The target is a bacterial cold-shock protein: MIGTVKWYNQTKGYGFIAPDGGGADVFVHNSALKAAGLVTLSEGERVSFEIVTSKTGKLEASNLSLPS

The starting binder is a nanobody, numbered sequentially along its chain: QVQLVESGGGSVQAGGSLRLSCVASGDISSVFEYGWFRQAPGKEREGVAALIPAYESTYYADSVKGRFTVSLDNAKNTVYLQMNSLKPEDTALYYCAATATPHPEEMKPEYYAYWGQGTQVTVSA

Modelled complex:
């Protein structure tokens, strides 16, 4: 799915993505950035991602990619 | 509403260790982030460590990174701050705080709706 980065804080190691289709903002952890070869994300940046379930049963972003 | 009660403060020599506890009660399922703050006399309250229970994510102020560890015991609804290698400059009143709302900035007190009473930590040279 596609969304827009609402915010990401590199010191906190997490942020949120607003999905294009609406609904709740999606948590994104720095581990997902590392898996995609990214260090940080910028507010307003467009991202492709998948929603997966965390160890605690909460939804989070994975499989990130950016249009080049 | 969330109630927070800190304990574990005390006096210790430089290089020593203390573990603070913060027992959370009430609507704790609504908590997004717990934070530990401290305030020394004549200084502004500053963030020390934070923990996001739902994602088991933690982050720290640079001044304590590598020395302090925040953790959560879900069975006891208790947030801990393990403080090692304590220095006199760590002397402060330590507060536990909680917020239900994610926020873009690092441990700003104004983002936290719920606060404990504080527990005093004193580190002598």
């Amino acid at each position: 799915m596609i969304g827009t980065v609402k915010w990401y804080n590199q010191t906190k190691g997490y942020g949120f993505i607003a999905p294009d289709g609406g609904g709740a903002d999606v948590f994104v952890h720095n581990s997902a950035l590392k898996a995609a070869g990214l260090v940080t994300l910028s507010e307003g940046e467009r991202v492709s991602f998948e929603i997966v379930t965390s160890k605690t049963g909460k939804l989070e972003a994975s499989n990130l990619s950016l249009p080049s | 509403q969330v109630q927070l009660v800190e304990s574990g403060g005390g006096s210790v020599q430089a290089g020593g260790s203390l573990r603070l506890s913060c027992v959370a009660s009430g609507d704790i399922s609504s908590v997004f982030e717990y934070g530990w703050f401290r305030q020394a006399p004549g200084k502004e309250r500053e963030g020390v460590a934070a923990l996001i229970p739902a994602y088991e994510s933690t982050y720290y102020a640079d001044s304590v990174k590598g020395r302090f560890t925040v953790s959560l015991d879900n069975a006891k609804n208790t947030v801990y701050l393990q403080m090692n290698s304590l220095k006199p400059e760590d002397t402060a009143l330590y507060y536990c705080a909680a917020t239900a709302t994610p926020h873009p900035e690092e441990m700003k007190p104004e983002y936290y709706a719920y606060w404990g009473q504080g527990t005093q930590v004193t580190v002598s040279a």

All structures and binding effects described here are computed, and however plausible, none has been measured.

## I52L

The first mutant carries I52L in CDR2 and is predicted to bind better than the starting design. Isoleucine lies against target Y14, whereas leucine reaches both Y14 and F27. The two side chains are the same size, so moving the branch point outward probably improves the fit to these rings. Although binder Y55 loses a hydrogen bond to the backbone of target L59, this mutant becomes the incumbent, the best design so far and the base for further swaps.

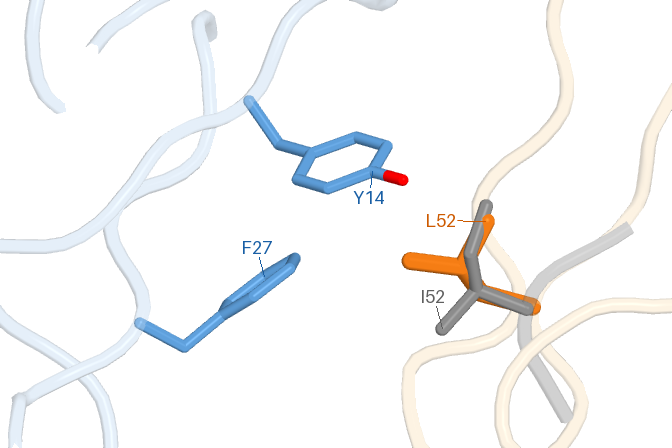
I52L is shown with the old side chain in gray, the new one in orange, and target Y14 and F27 in blue. Here and below, any dashes link polar atoms that lie close in one sampled model; some don't hold up in repeat predictions, and the text doesn't count them.

## A54G

The CDR2 swap A54G is expected to hurt. Alanine rests against target K58 while its backbone hydrogen-bonds to target T56; glycine only grazes T56. Binder Y55 exchanges target K58 for contacts with H29 and E60, and binder F32 leaves target F16. Removing the methyl group may loosen the loop and let the binder shift. Alanine stays.

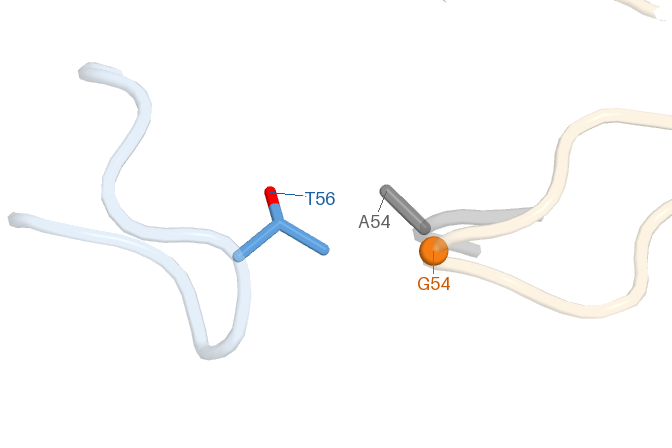
A54G is shown near target T56, with the old binder superimposed on the new pose.

## S57F + P104K

Combining S57F in CDR2 with P104K in CDR3 gives a mutant that is predicted to bind better. Serine's hydrogen bond to target H29 gives way to a phenyl ring lying across target G13, Y14, F27 and H29. Lysine preserves proline's contact with target W7 and its backbone hydrogen bond to N9, and adds a salt bridge to target E43. Either the broader packing or the charge pair could account for the gain, and both swaps enter the incumbent.

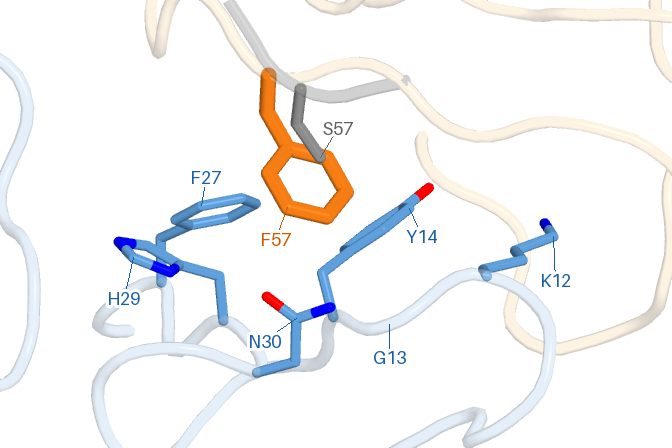
S57F is shown among target K12, G13, Y14, F27, H29 and N30.

## F32L + Y55H

With F32L in CDR1 and Y55H in CDR2, the nanobody is predicted to bind far worse. Binder position 32 keeps target Y14 but trades F16 for F27. Histidine retains target F27, meets H29 and hydrogen-bonds to E60, but lacks tyrosine's packing against K58 and E60. Binder A54 also loses its backbone hydrogen bonds to target S54 and T56. Two smaller side chains seem to reseat the binder, though their effects cannot be separated here. Neither is kept.

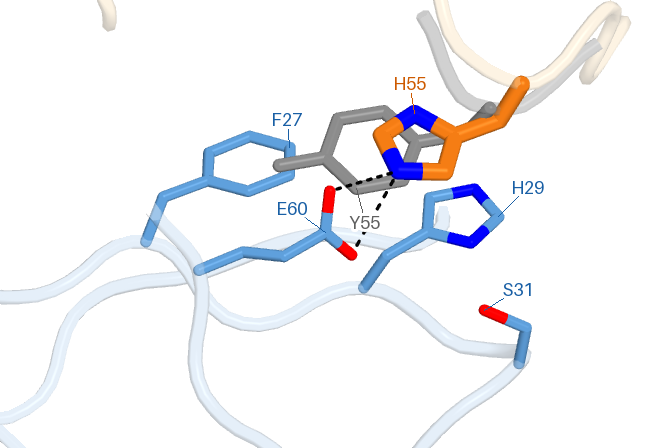
Y55H is shown with target F27, H29, S31 and E60, the old binder overlaid on the new pose.

## Y59F

Y59F removes a hydroxyl group from CDR2 and is expected to hurt. Both rings lie against target K12 and Y14, so the contacts do not explain the difference. The incumbent keeps its tyrosine.

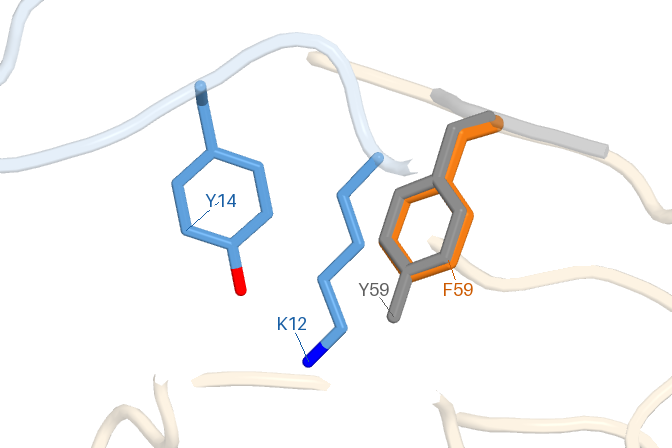
Y59F is shown beside target K12 and Y14.

## Y59L

At the same position, the Y59L mutant is predicted to bind much worse than the incumbent. Leucine still touches target K12 and Y14. A flat ring may cover the lysine chain and neighboring aromatic better than a branched side chain can, but the unchanged partners offer no direct evidence. The swap is dropped.

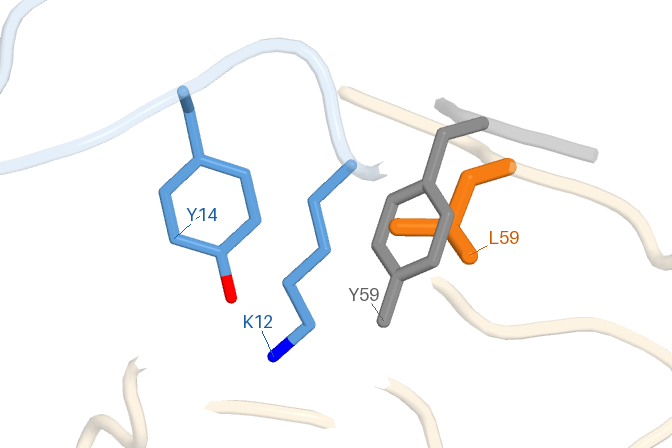
Y59L is shown with target K12 and Y14.

## F57Q

The swap F57Q in CDR2 is expected to hurt greatly. Glutamine forms hydrogen bonds to target H29 and the backbone of K12, but gives up the ring's packing across G13, Y14, F27 and H29. Binder Y59 also loses target Y14. Polar groups must shed water to pair up, so the new bonds probably repay little of the lost nonpolar burial. Phenylalanine remains.

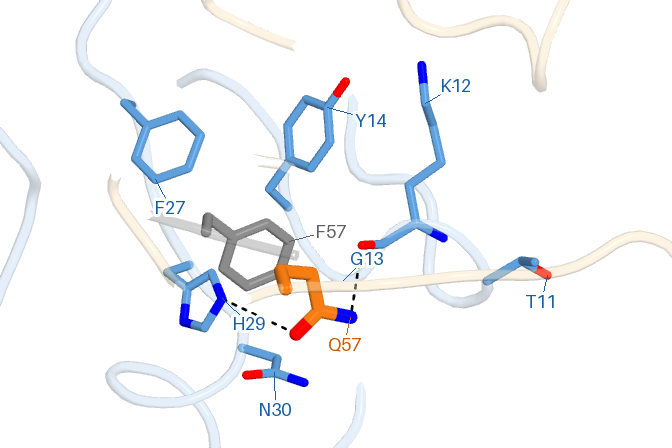
F57Q is shown with nearby target residues, including K12, G13, Y14, F27 and H29.

## F57Y + K104D

A mutant pairing F57Y in CDR2 with K104D in CDR3 is predicted to bind far worse. Tyrosine contacts target K12 and hydrogen-bonds to its backbone, but no longer meets F27. Aspartate keeps the contacts with target W7 and N9 while losing the salt bridge to E43. Placing one acid near another is a plausible penalty, as is uncovering target F27, and the pair does not distinguish them. The incumbent stands.

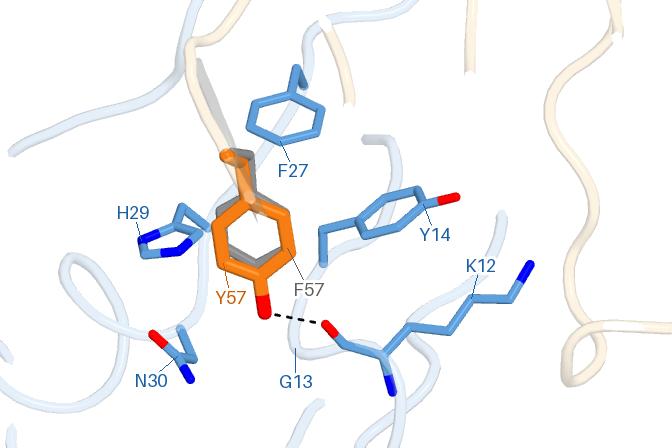
F57Y is shown amid target K12, G13, Y14, F27, H29 and N30.

## L52F

Enlarging a CDR2 side chain through L52F is expected to hurt severely. Leucine sits against target Y14 and F27, but the mutant cannot be placed reliably on the target, so its contacts are unknown. The ring may simply be too bulky for a space that accepts leucine or isoleucine. Leucine is retained.

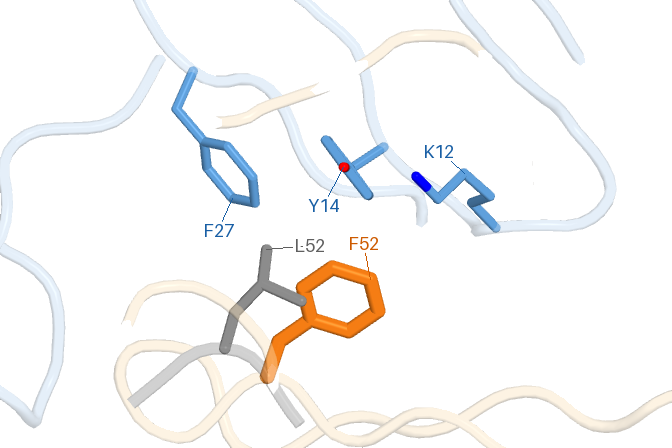
L52F is shown near target K12, Y14 and F27.

## A54T + P102R

Together, A54T in CDR2 and P102R in CDR3 are expected to hurt. Threonine keeps target K58 and the backbone hydrogen bond to T56, but loses the one to S54, and binder Y55 comes away from target E60. Arginine touches target F16, as proline does, and adds a salt bridge to target D25. A disturbed CDR2 or a less rigid CDR3 could outweigh that new charge pair. Both swaps are discarded.

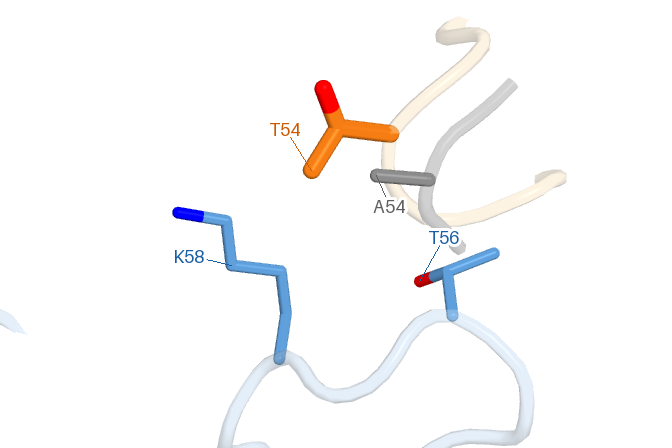
A54T is shown next to target T56 and K58.

## F32T

The CDR1 mutant F32T is predicted to bind far worse. Phenylalanine meets the rings of target Y14 and F16, whereas threonine makes no lasting contact with the target. It is probably too short, and perhaps too polar, for this aromatic surface. The incumbent is unchanged.

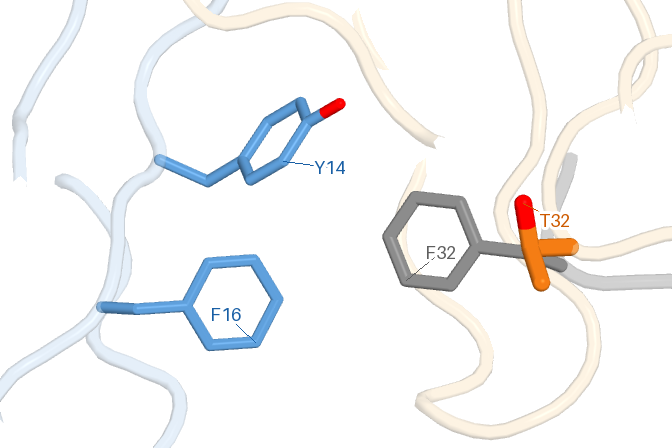
F32T is shown with target Y14 and F16.

## K104G

Removing a CDR3 side chain with K104G is expected to hurt a great deal. The backbone hydrogen bond to target N9 survives, but both the packing against W7 and the salt bridge to E43 vanish. Binder E106 also stops packing against target T11. Lysine appears to do two jobs, offering a hydrocarbon stem to the tryptophan and a charged tip to the glutamate, and it stays in place.

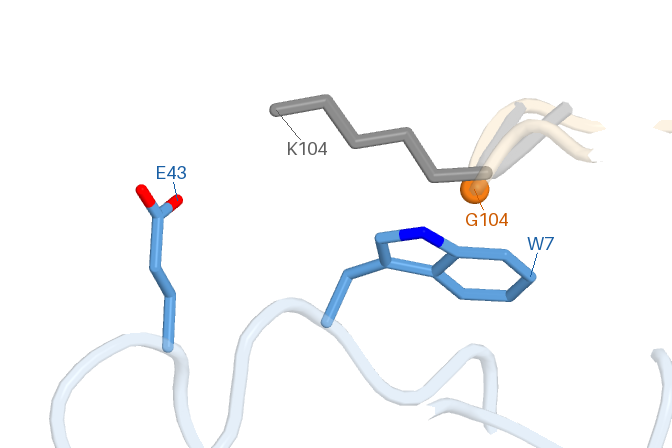
K104G is shown alongside target W7 and E43.

## P102V + E105W

Carrying P102V + E105W in CDR3, the nanobody is predicted to bind worse. Valine touches target F16 just as proline does, and tryptophan preserves glutamate's backbone hydrogen bond to target K12 without adding any packing. Binder Y55 even gains contact with target F16. These contacts leave the decline unexplained, and neither swap is adopted.

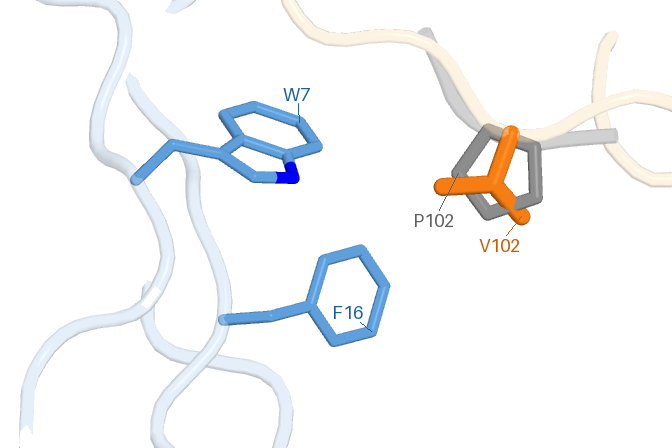
P102V is shown near target W7 and F16.

## Y55I + E106Y

The combination of Y55I in CDR2 and E106Y in CDR3 is expected to hurt. Isoleucine holds target F27 but misses K58 and E60, and binder F57 slips off target F27. The new tyrosine still lies against target T11, without glutamate's hydrogen bonds to N9 and T11. Each swap gives something up, so either may be responsible. The incumbent takes neither.

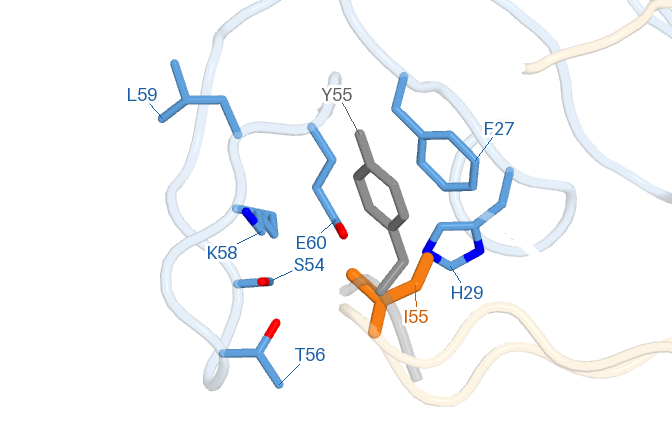
Y55I is shown with surrounding target residues, including F27, K58 and E60.

## F57I

With F57I in CDR2, the mutant is predicted to bind worse. Isoleucine keeps target F27 and H29 but leaves G13 and Y14, while binder Y55 and Y59 lose target E60 and Y14, respectively. Nonpolar character alone seems insufficient on a patch that a ring can span. Still, the penalty is milder than for glutamine, consistent with some packing being preserved. Phenylalanine is kept.

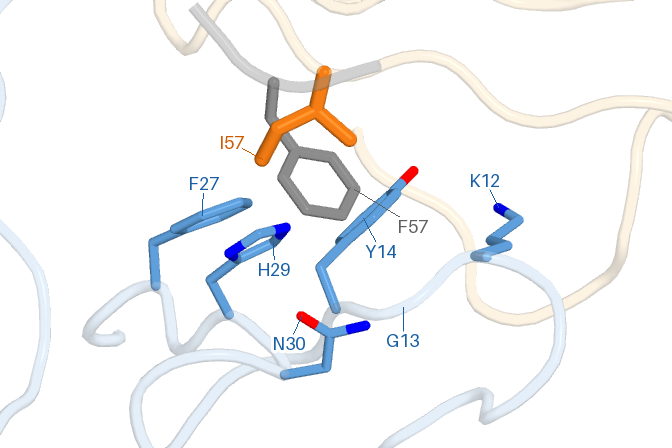
F57I is shown among target K12, G13, Y14, F27, H29 and N30.

## H103Y

The CDR3 swap H103Y is expected to help. In the incumbent, histidine engages target K12 only through a backbone hydrogen bond. Tyrosine keeps that bond and also rests against the lysine, whose long hydrocarbon chain is a good partner for an aromatic ring. This apparently outweighs the loss of contact between binder P102 and target F16. The mutant becomes the incumbent.

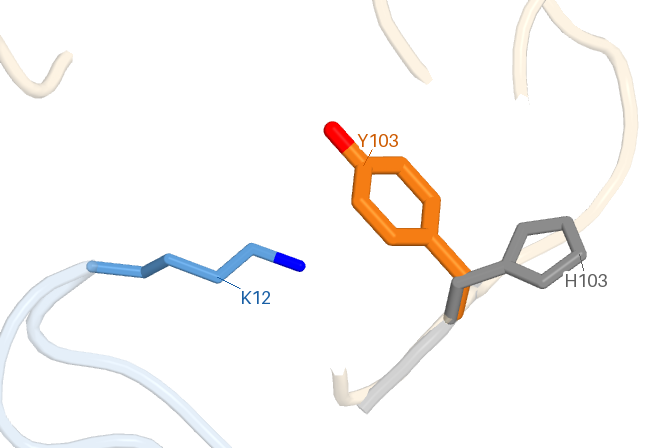
H103Y is shown beside target K12.

## F32L

On its own, F32L in CDR1 gives a mutant predicted to bind worse. Phenylalanine's contacts with target Y14 and F16 disappear, leucine finds no stable partner, and binder L52 loses target F27. As with threonine, the reach and flat face of the ring seem to be missed. The larger loss for F32L + Y55H suggests that histidine added to the harm, although the incumbent has since changed. The swap is rejected.

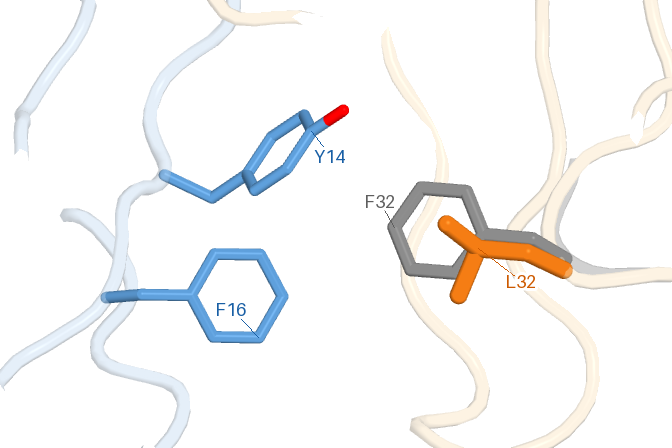
F32L is shown near target Y14 and F16.

## Y55T

Shortening a CDR2 side chain with Y55T is expected to hurt badly. Tyrosine spans target F27, K58 and E60, while threonine touches only H29. Binder F32 moves from target F16 to F27, binder L52 loses target F27, and a new salt bridge from binder E33 to target K12 does not compensate. The large ring probably helps set the position of the whole binder, and it is retained.

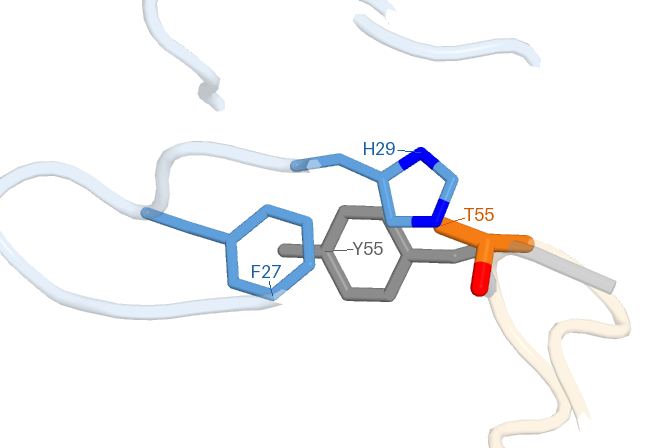
Y55T is shown with target F27 and H29, the old binder superimposed on the new pose.

## What the target asks of a binder

The best design carries I52L + S57F + H103Y + P104K. It is predicted to bind far better than the starting nanobody, with moderate confidence in the modelled interface.

Its sequence is: QVQLVESGGGSVQAGGSLRLSCVASGDISSVFEYGWFRQAPGKEREGVAALLPAYEFTYYADSVKGRFTVSLDNAKNTVYLQMNSLKPEDTALYYCAATATPYKEEMKPEYYAYWGQGTQVTVSA

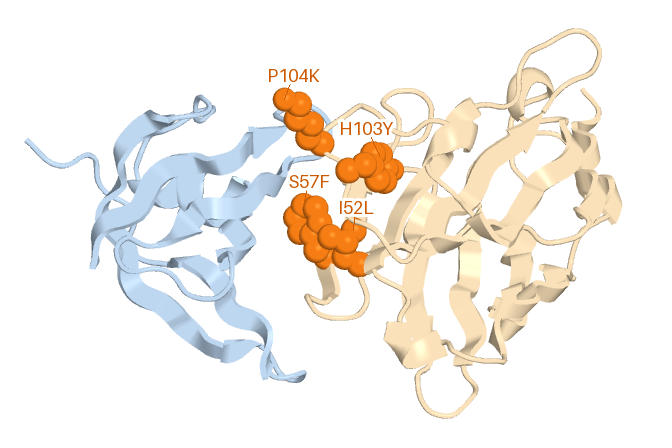
The final complex is shown with the target in pale blue, the binder in pale orange, and the side chains changed by I52L + S57F + H103Y + P104K as orange spheres.

The predictions favor a binder that covers the target's aromatic surface of Y14, F16, F27 and H29 with well-fitted, largely nonpolar side chains. On the nanobody, that means phenylalanine at 32 and 57, leucine at 52, and a tyrosine at 55 that also reaches target K58 and E60. Alanine is preferred at binder position 54, where the backbone hydrogen-bonds to target S54 and T56.

Around target K12, the predictions favor tyrosines at binder positions 59 and 103, supported by backbone hydrogen bonds from 103 and 105. Lysine suits binder position 104, where it meets both target W7 and E43. Binder E106 contacts target N9 and T11, though its contribution is never tested alone.

The swaps to avoid, by these predictions, are smaller side chains in place of the binder's rings at 32, 55, 57 and 59, a bulky ring at 52, and glycine at 54 or 104. An acid at 104 is also suspect, though it appears only in a pair. In these mutants, a new hydrogen bond or salt bridge does not make up for removing a ring from the target's aromatic surface.